# Substitutions in a minibinder against a bacterial nucleotidyl transferase domain protein

Our target was a bacterial polymerase nucleotidyl transferase domain-containing protein.

Target sequence: MDKREAVNEAIDKVRAYKSLVKKYFPVPVEKVYLFGSYAKGSFRKDSDIDVAIVVNHIEGDFFSIDPLLWNLKHQIDDRIEPILIATDSDMVDFLGEVKKFGMEIV

Starting binder sequence: HLSPIAKKVLKILKEFKEEFEKIKKETKNPREKEIAEYVLRAINKALKKHAKAGNDEKYIKALLSYVKVYVKKYKKWKKENQQ

Structure prediction before any mutation:
Amino acid sequence: MDKREAVNEAIDKVRAYKSLVKKYFPVPVEKVYLFGSYAKGSFRKDSDIDVAIVVNHIEGDFFSIDPLLWNLKHQIDDRIEPILIATDSDMVDFLGEVKKFGMEIV
Amino acid sequence: HLSPIAKKVLKILKEFKEEFEKIKKETKNPREKEIAEYVLRAINKALKKHAKAGNDEKYIKALLSYVKVYVKKYKKWKKENQQ
Repeated sequence: MDKREAVNEAIDKVRAYKSLVKKYFPVPVEKVYLFGSYAKGSFRKDSDIDVAIVVNHIEGDFFSIDPLLWNLKHQIDDRIEPILIATDSDMVDFLGEVKKFGMEIV
Repeated sequence: HLSPIAKKVLKILKEFKEEFEKIKKETKNPREKEIAEYVLRAINKALKKHAKAGNDEKYIKALLSYVKVYVKKYKKWKKENQQ
């Protein structure tokens, strides 16, 4: 599979993952980004598909919400490495770096 | 080849990893064990990304900020659930 086809496959997988997360995640998902090596085109065969799940705020038990992202990825593709970003936290600096070279998955 | 900032962040991330591996191993509270595993997952993600970051100091500092949110959430949980 050439690199262009692999990136397109990764985008399709992340789009499916976004739909699944929006269906089951208990907080509104604001945006989803593909970032890391797949967004840069520098991935290898065993590279993670780095996915940022952006929400505004997480009420309640943070540690009961984060694992849901891991459980859902197995239905789509185990290469998916989800990263939860709450924009009302110190994670916003990390979101700035994600947006620099990442692509929003609509 | 690592810059001073990259070395400092790496050391801090490894220290967090050792701390939470010890918590995971020693705790008798099943919920604390689960939380330590979640914090360790965040630390290990940051370490993997640090290894690929070169000397991108802004990104490297952002990785530490990301991990610190998990550590702060653990400390809040621990305080509210003190034994």

Nothing here was measured: the structures were computed, and every effect on binding was a prediction drawn from how a model judged the interface.

## Design 1: A62->G

We began in helix 3 of the binder with A62->G, which was expected to enhance affinity. The alanine had rested against target D93 and F94, whereas glycine only grazed target V92 and F94. Binder S65 now reached target V92 and binder Y74 met target F63, although packing against target D90 and M91 was lost. Removing the methyl group may have let the helix settle differently. This design became the template, our best so far and the base for further substitutions.

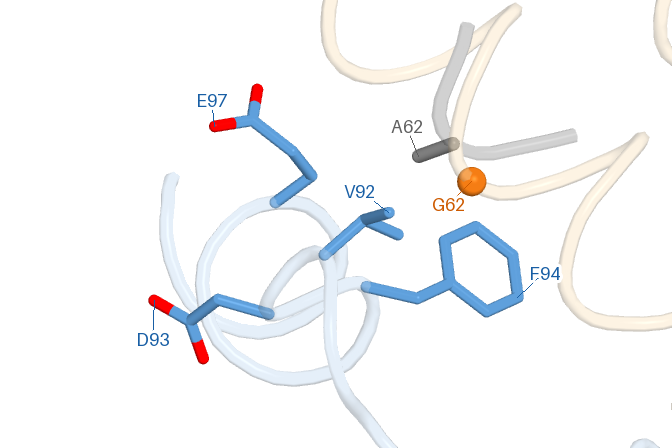
A62->G, with the old residue in gray, the new one in orange, and target V92, D93, F94 and E97 in blue. The close-ups each come from a single predicted structure, whose polar contacts are dashed; a bond that most other predictions lack is treated as absent in the text.

## Design 2: V39->I

In helix 2, V39->I was expected to reduce affinity. Both side chains lay against target F63, but binder K45 lost touch with target I83. Perhaps the extra carbon nudged a helix that already fitted closely. The template kept its valine.

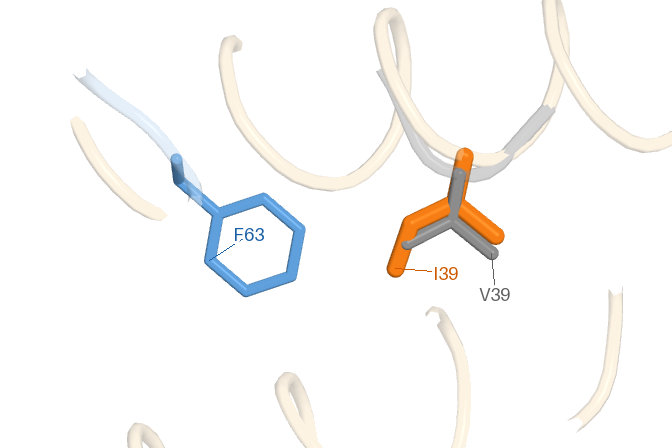
V39->I beside target F63.

## Design 3: R41->M

For R41->M, also in helix 2, the prediction was reduced affinity, so arginine stayed. Either residue leaned on target W70, and the contacts did not explain the difference. One possibility was that the ring favored arginine's positive charge, an attraction methionine could not offer.

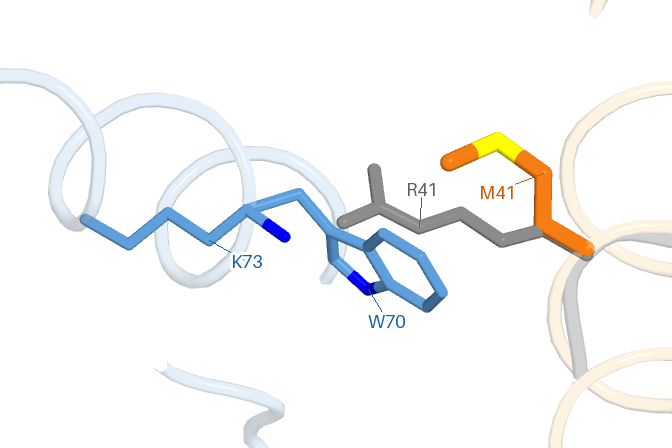
R41->M with the target's W70 and K73.

## Design 4: K73->E

Reversing a charge in helix 3 with K73->E was expected to enhance affinity. Like lysine, glutamate lay against target F62 and F63, and binder V69 now touched target F62 as well. The benefit may have come from that added hydrophobic packing, since the new charge had no evident partner. E73 joined G62 in the template.

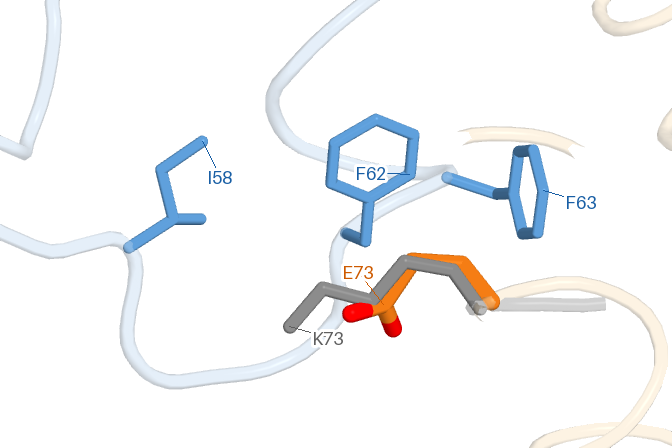
K73->E near target I58, F62 and F63.

## Design 5: Y66->M

Next came Y66->M in helix 3, which was expected to reduce affinity sharply. Tyrosine had packed against target I83 and F94, and methionine hardly reached either. A slim, flexible chain apparently could not fill the space of a broad ring. We kept Y66.

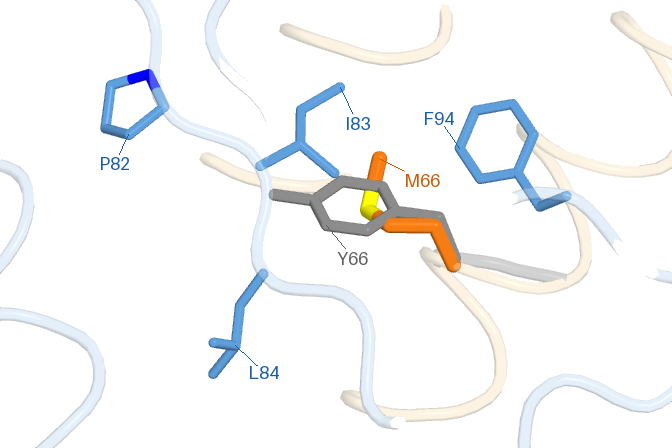
Y66->M among target P82, I83, L84 and F94.

## Design 6: R31->S

Shortening a helix 2 side chain with R31->S was expected to reduce affinity. Arginine had formed a salt bridge with target D61, hydrogen bonded to target S64 and the backbone of target F63, and packed against that same phenylalanine. Serine made no lasting contact, presumably for want of both reach and charge. The template was unchanged.

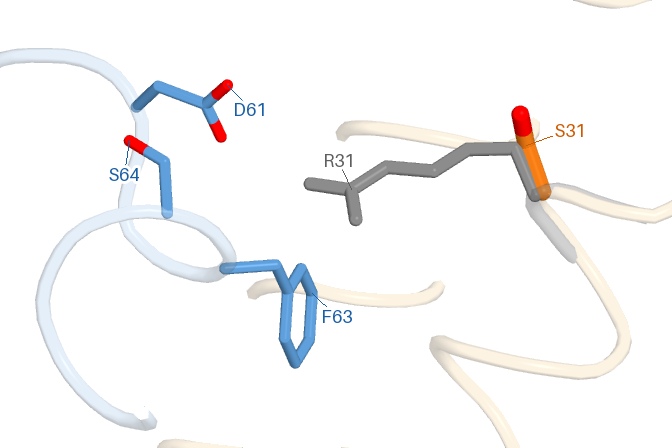
R31->S with target D61, F63 and S64.

## Design 7: Y74->W

With Y74->W in helix 3, predicted affinity stayed about the same. Tryptophan sat against target F63 as tyrosine had, so the larger ring seemed to be tolerated without adding anything. Tyrosine remained in the template.

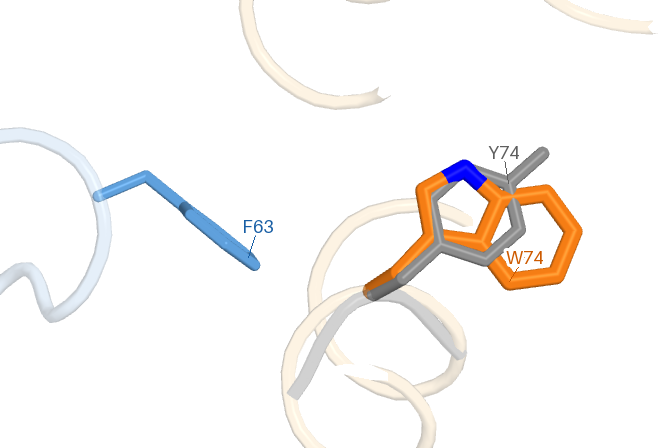
Y74->W next to target F63.

## Design 8: K45->L

K45->L, a move from charged to hydrophobic in helix 2, was expected to enhance affinity. Lysine had lain against target W70 and E81, with a salt bridge to that glutamate and a hydrogen bond to the backbone of target P82. Leucine gave up both polar links, kept the packing and extended it to target I83.

What became of target E81? It formed new salt bridges with binder K48 and K49. The design thus seemed to gain hydrophobic contact while still satisfying the target's charge, and L45 entered the template.

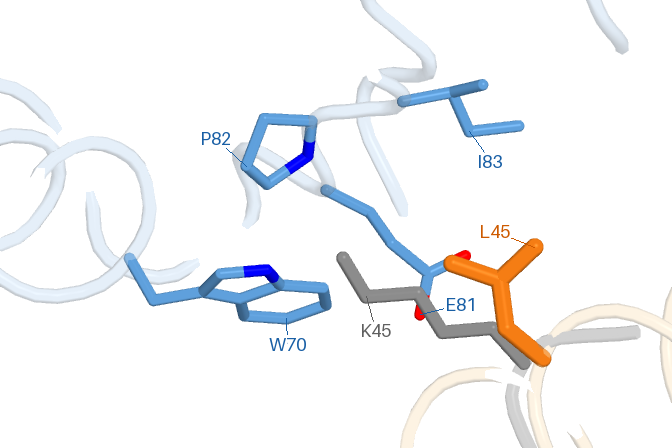
K45->L among target W70, E81, P82 and I83.

## Design 9: G62->A

Restoring the original helix 3 residue with G62->A was expected to reduce affinity. Where glycine had only brushed target V92 and F94, alanine pressed on target D93 and F94. Binder Y66, V69 and Y70 picked up target M91, but binder S65 left target V92 and binder V69 left target F62. This echoed the first design in reverse, suggesting that a single methyl group changed how the helix was seated. Glycine stayed.

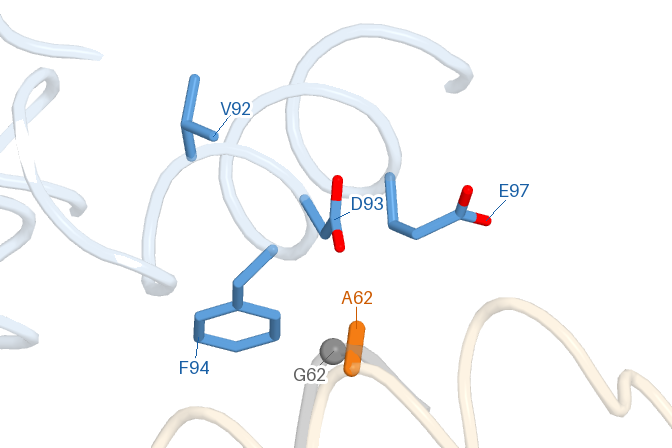
G62->A near target V92, D93, F94 and E97.

## Design 10: G62->Y

At the same position, G62->Y was expected to reduce affinity by a wide margin. Unlike glycine, tyrosine engaged the target broadly, meeting its I83, I85, V92 and F94 and hydrogen bonding to its L84 backbone. But consider the rest of the binder: R31 lost its hydrogen bond to the backbone of target F63, Y59 parted from target E97, and L63 from target F94. The ring probably won its own contacts by displacing others. The template again kept G62.

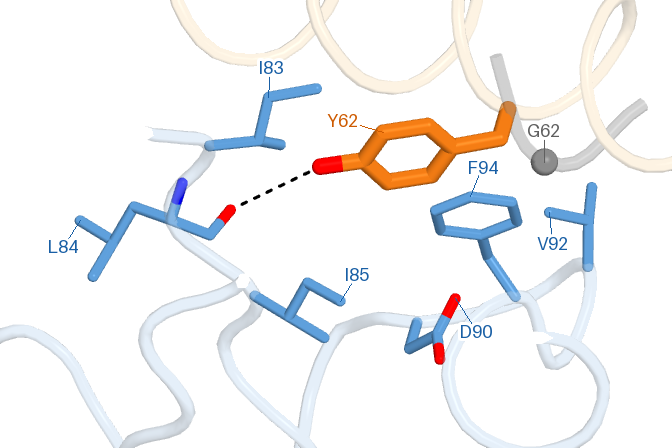
G62->Y with target I83, L84, I85, V92 and F94.

## Design 11: Y59->L

Reduced affinity was the prediction for Y59->L, near the start of helix 3. Tyrosine had spanned target F94 and E97, while leucine held only the phenylalanine. Binder L63 and Y66 also lost their packing against target F94, so Y59 may have helped position its neighbors. It was retained.

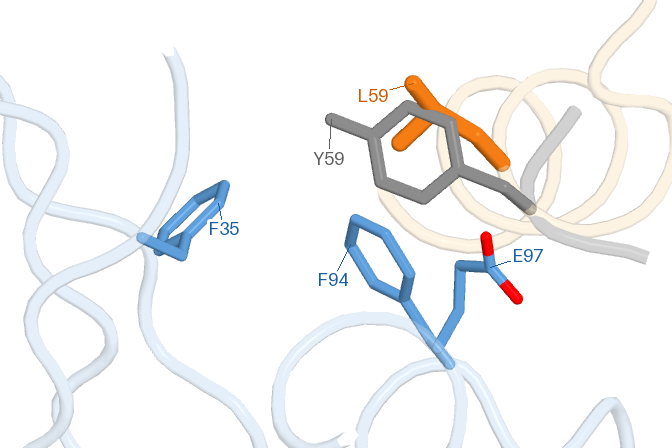
Y59->L beside target F35, F94 and E97.

## Design 12: Y70->M

Farther along helix 3, Y70->M was expected to reduce affinity greatly. Tyrosine had rested on target F62 and D66 and hydrogen bonded to the aspartate. Methionine kept only target F62, and binder K49 slipped off target I83. The site appeared to suit a ring tipped with a hydroxyl, and Y70 stayed.

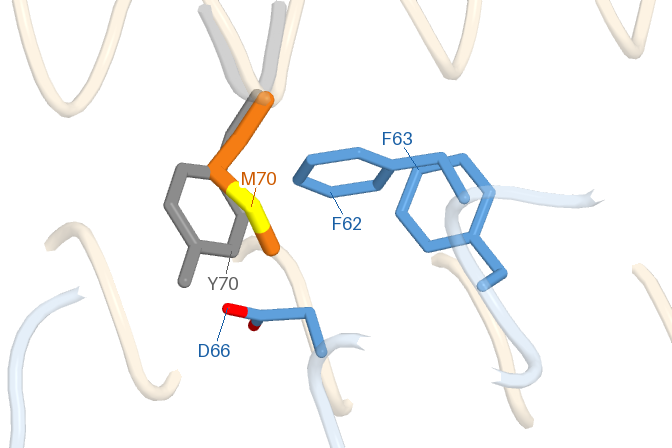
Y70->M with target F62, F63 and D66.

## Design 13: L63->M

L63->M, an exchange of hydrophobic residues in helix 3, was expected to reduce affinity steeply. Leucine had touched target F94, and methionine reached target I83 too. Around it, binder Y66 lost target F94, binder K49 lost target I83, and binder K48 lost its salt bridge to target E81. A new salt bridge from binder K49 to target D48 and packing of binder Y59 on target F35 evidently did not compensate. The longer chain may have crowded its neighbors, and we kept leucine.

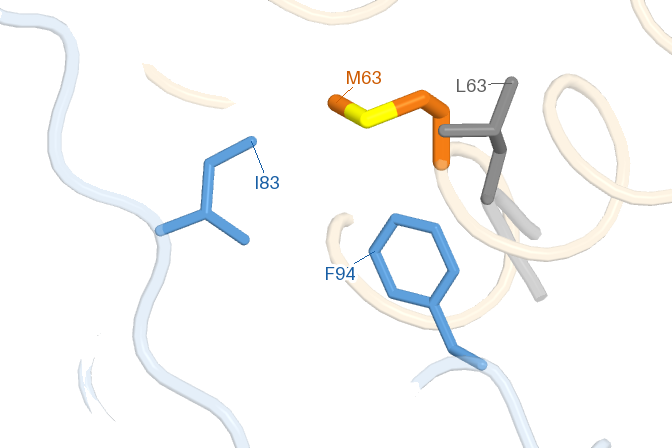
L63->M near target I83 and F94.

## Design 14: R41->T

Back in helix 2, R41->T was expected to reduce affinity. Threonine still touched target W70, so the contacts again gave no clear reason. Like methionine, it lacked arginine's flat, charged tip, which may have suited the tryptophan ring. The template retained R41.

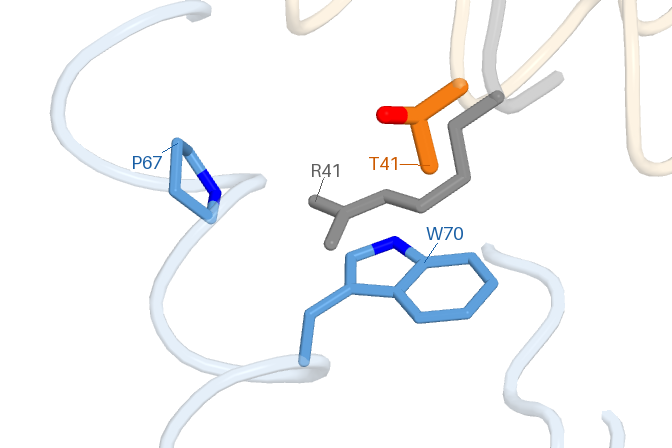
R41->T beside target P67 and W70.

## Design 15: R31->I

For R31->I in helix 2, we saw a predicted reduction in affinity. Isoleucine found no stable partner, forfeiting arginine's salt bridge to target D61 and its hydrogen bond to the backbone of target F63. Binder K48 and K49 also let go of target E81. Together with the serine result, this suggested a need for a long, positive side chain, and arginine stayed.

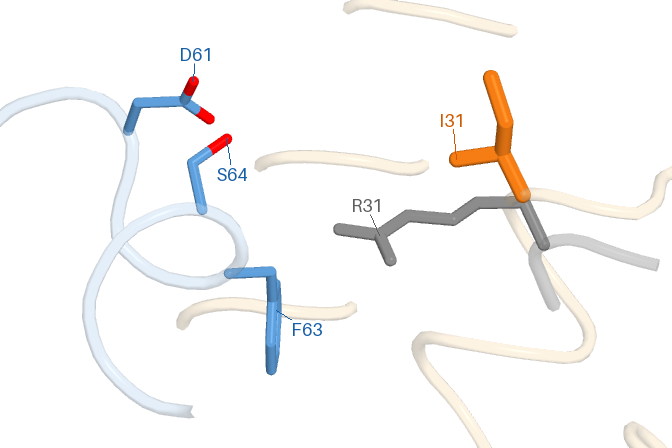
R31->I with target D61, F63 and S64.

## Design 16: S65->I

S65->I in helix 3 was expected to reduce affinity. Serine had sat against target V92, while isoleucine met target D90 and M91 instead, and binder Y66 and V69 also gained target M91. We had seen a similar shift with alanine at binder position 62, hinting that bulk here favored the same poorer seating. Serine was kept.

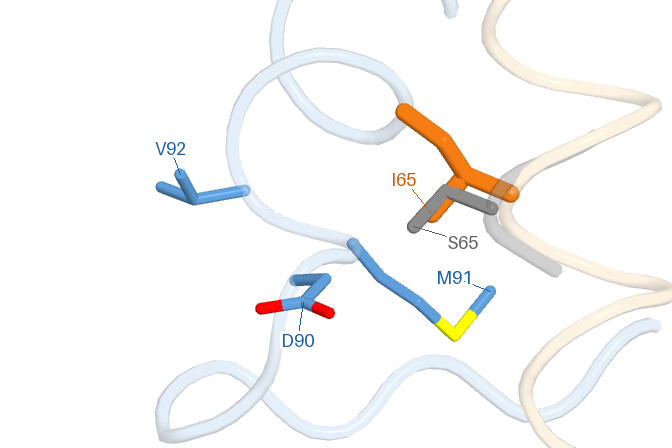
S65->I near target D90, M91 and V92.

## What this target wanted from a binder

The best overall was design 8, which carried A62->G, K73->E and K45->L. Together these substitutions were expected to enhance affinity greatly over the start, and the interface was predicted with confidence.

Final binder sequence: HLSPIAKKVLKILKEFKEEFEKIKKETKNPREKEIAEYVLRAINLALKKHAKAGNDEKYIKGLLSYVKVYVKEYKKWKKENQQ

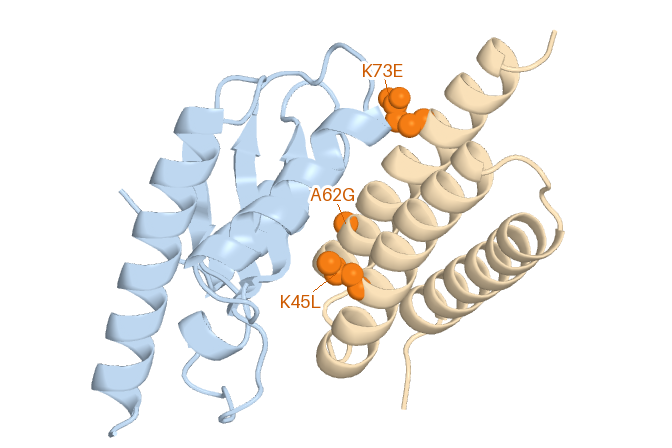
The final complex, with the target in pale blue, the binder in pale orange, and the substitutions K45->L, A62->G and K73->E as orange spheres.

So what should we take away? Along binder helix 2, the predictions favored arginine at 31 to reach target D61, arginine at 41 against target W70, and leucine at 45 across target W70 and I83. Binder I35, Y38 and V39 covered target F63, while binder K48 and K49 paired with the target's acidic D48, D50 and E81.

Along binder helix 3, they favored Y59, L63 and Y66 around target F94, tyrosine at 70 to bridge target F62 and D66, and glutamate over lysine at 73. Position 74 accepted either tyrosine or tryptophan, and positions 62 and 65 did best with small residues, glycine and serine respectively.

The predictions argued most strongly against tyrosine at binder position 62 and methionine at 63, 66 or 70. They also disfavored replacing either arginine or Y59, or adding bulk at 39 or 65. More than once, a side chain that touched more of the target lowered predicted affinity while its neighbors lost their hold.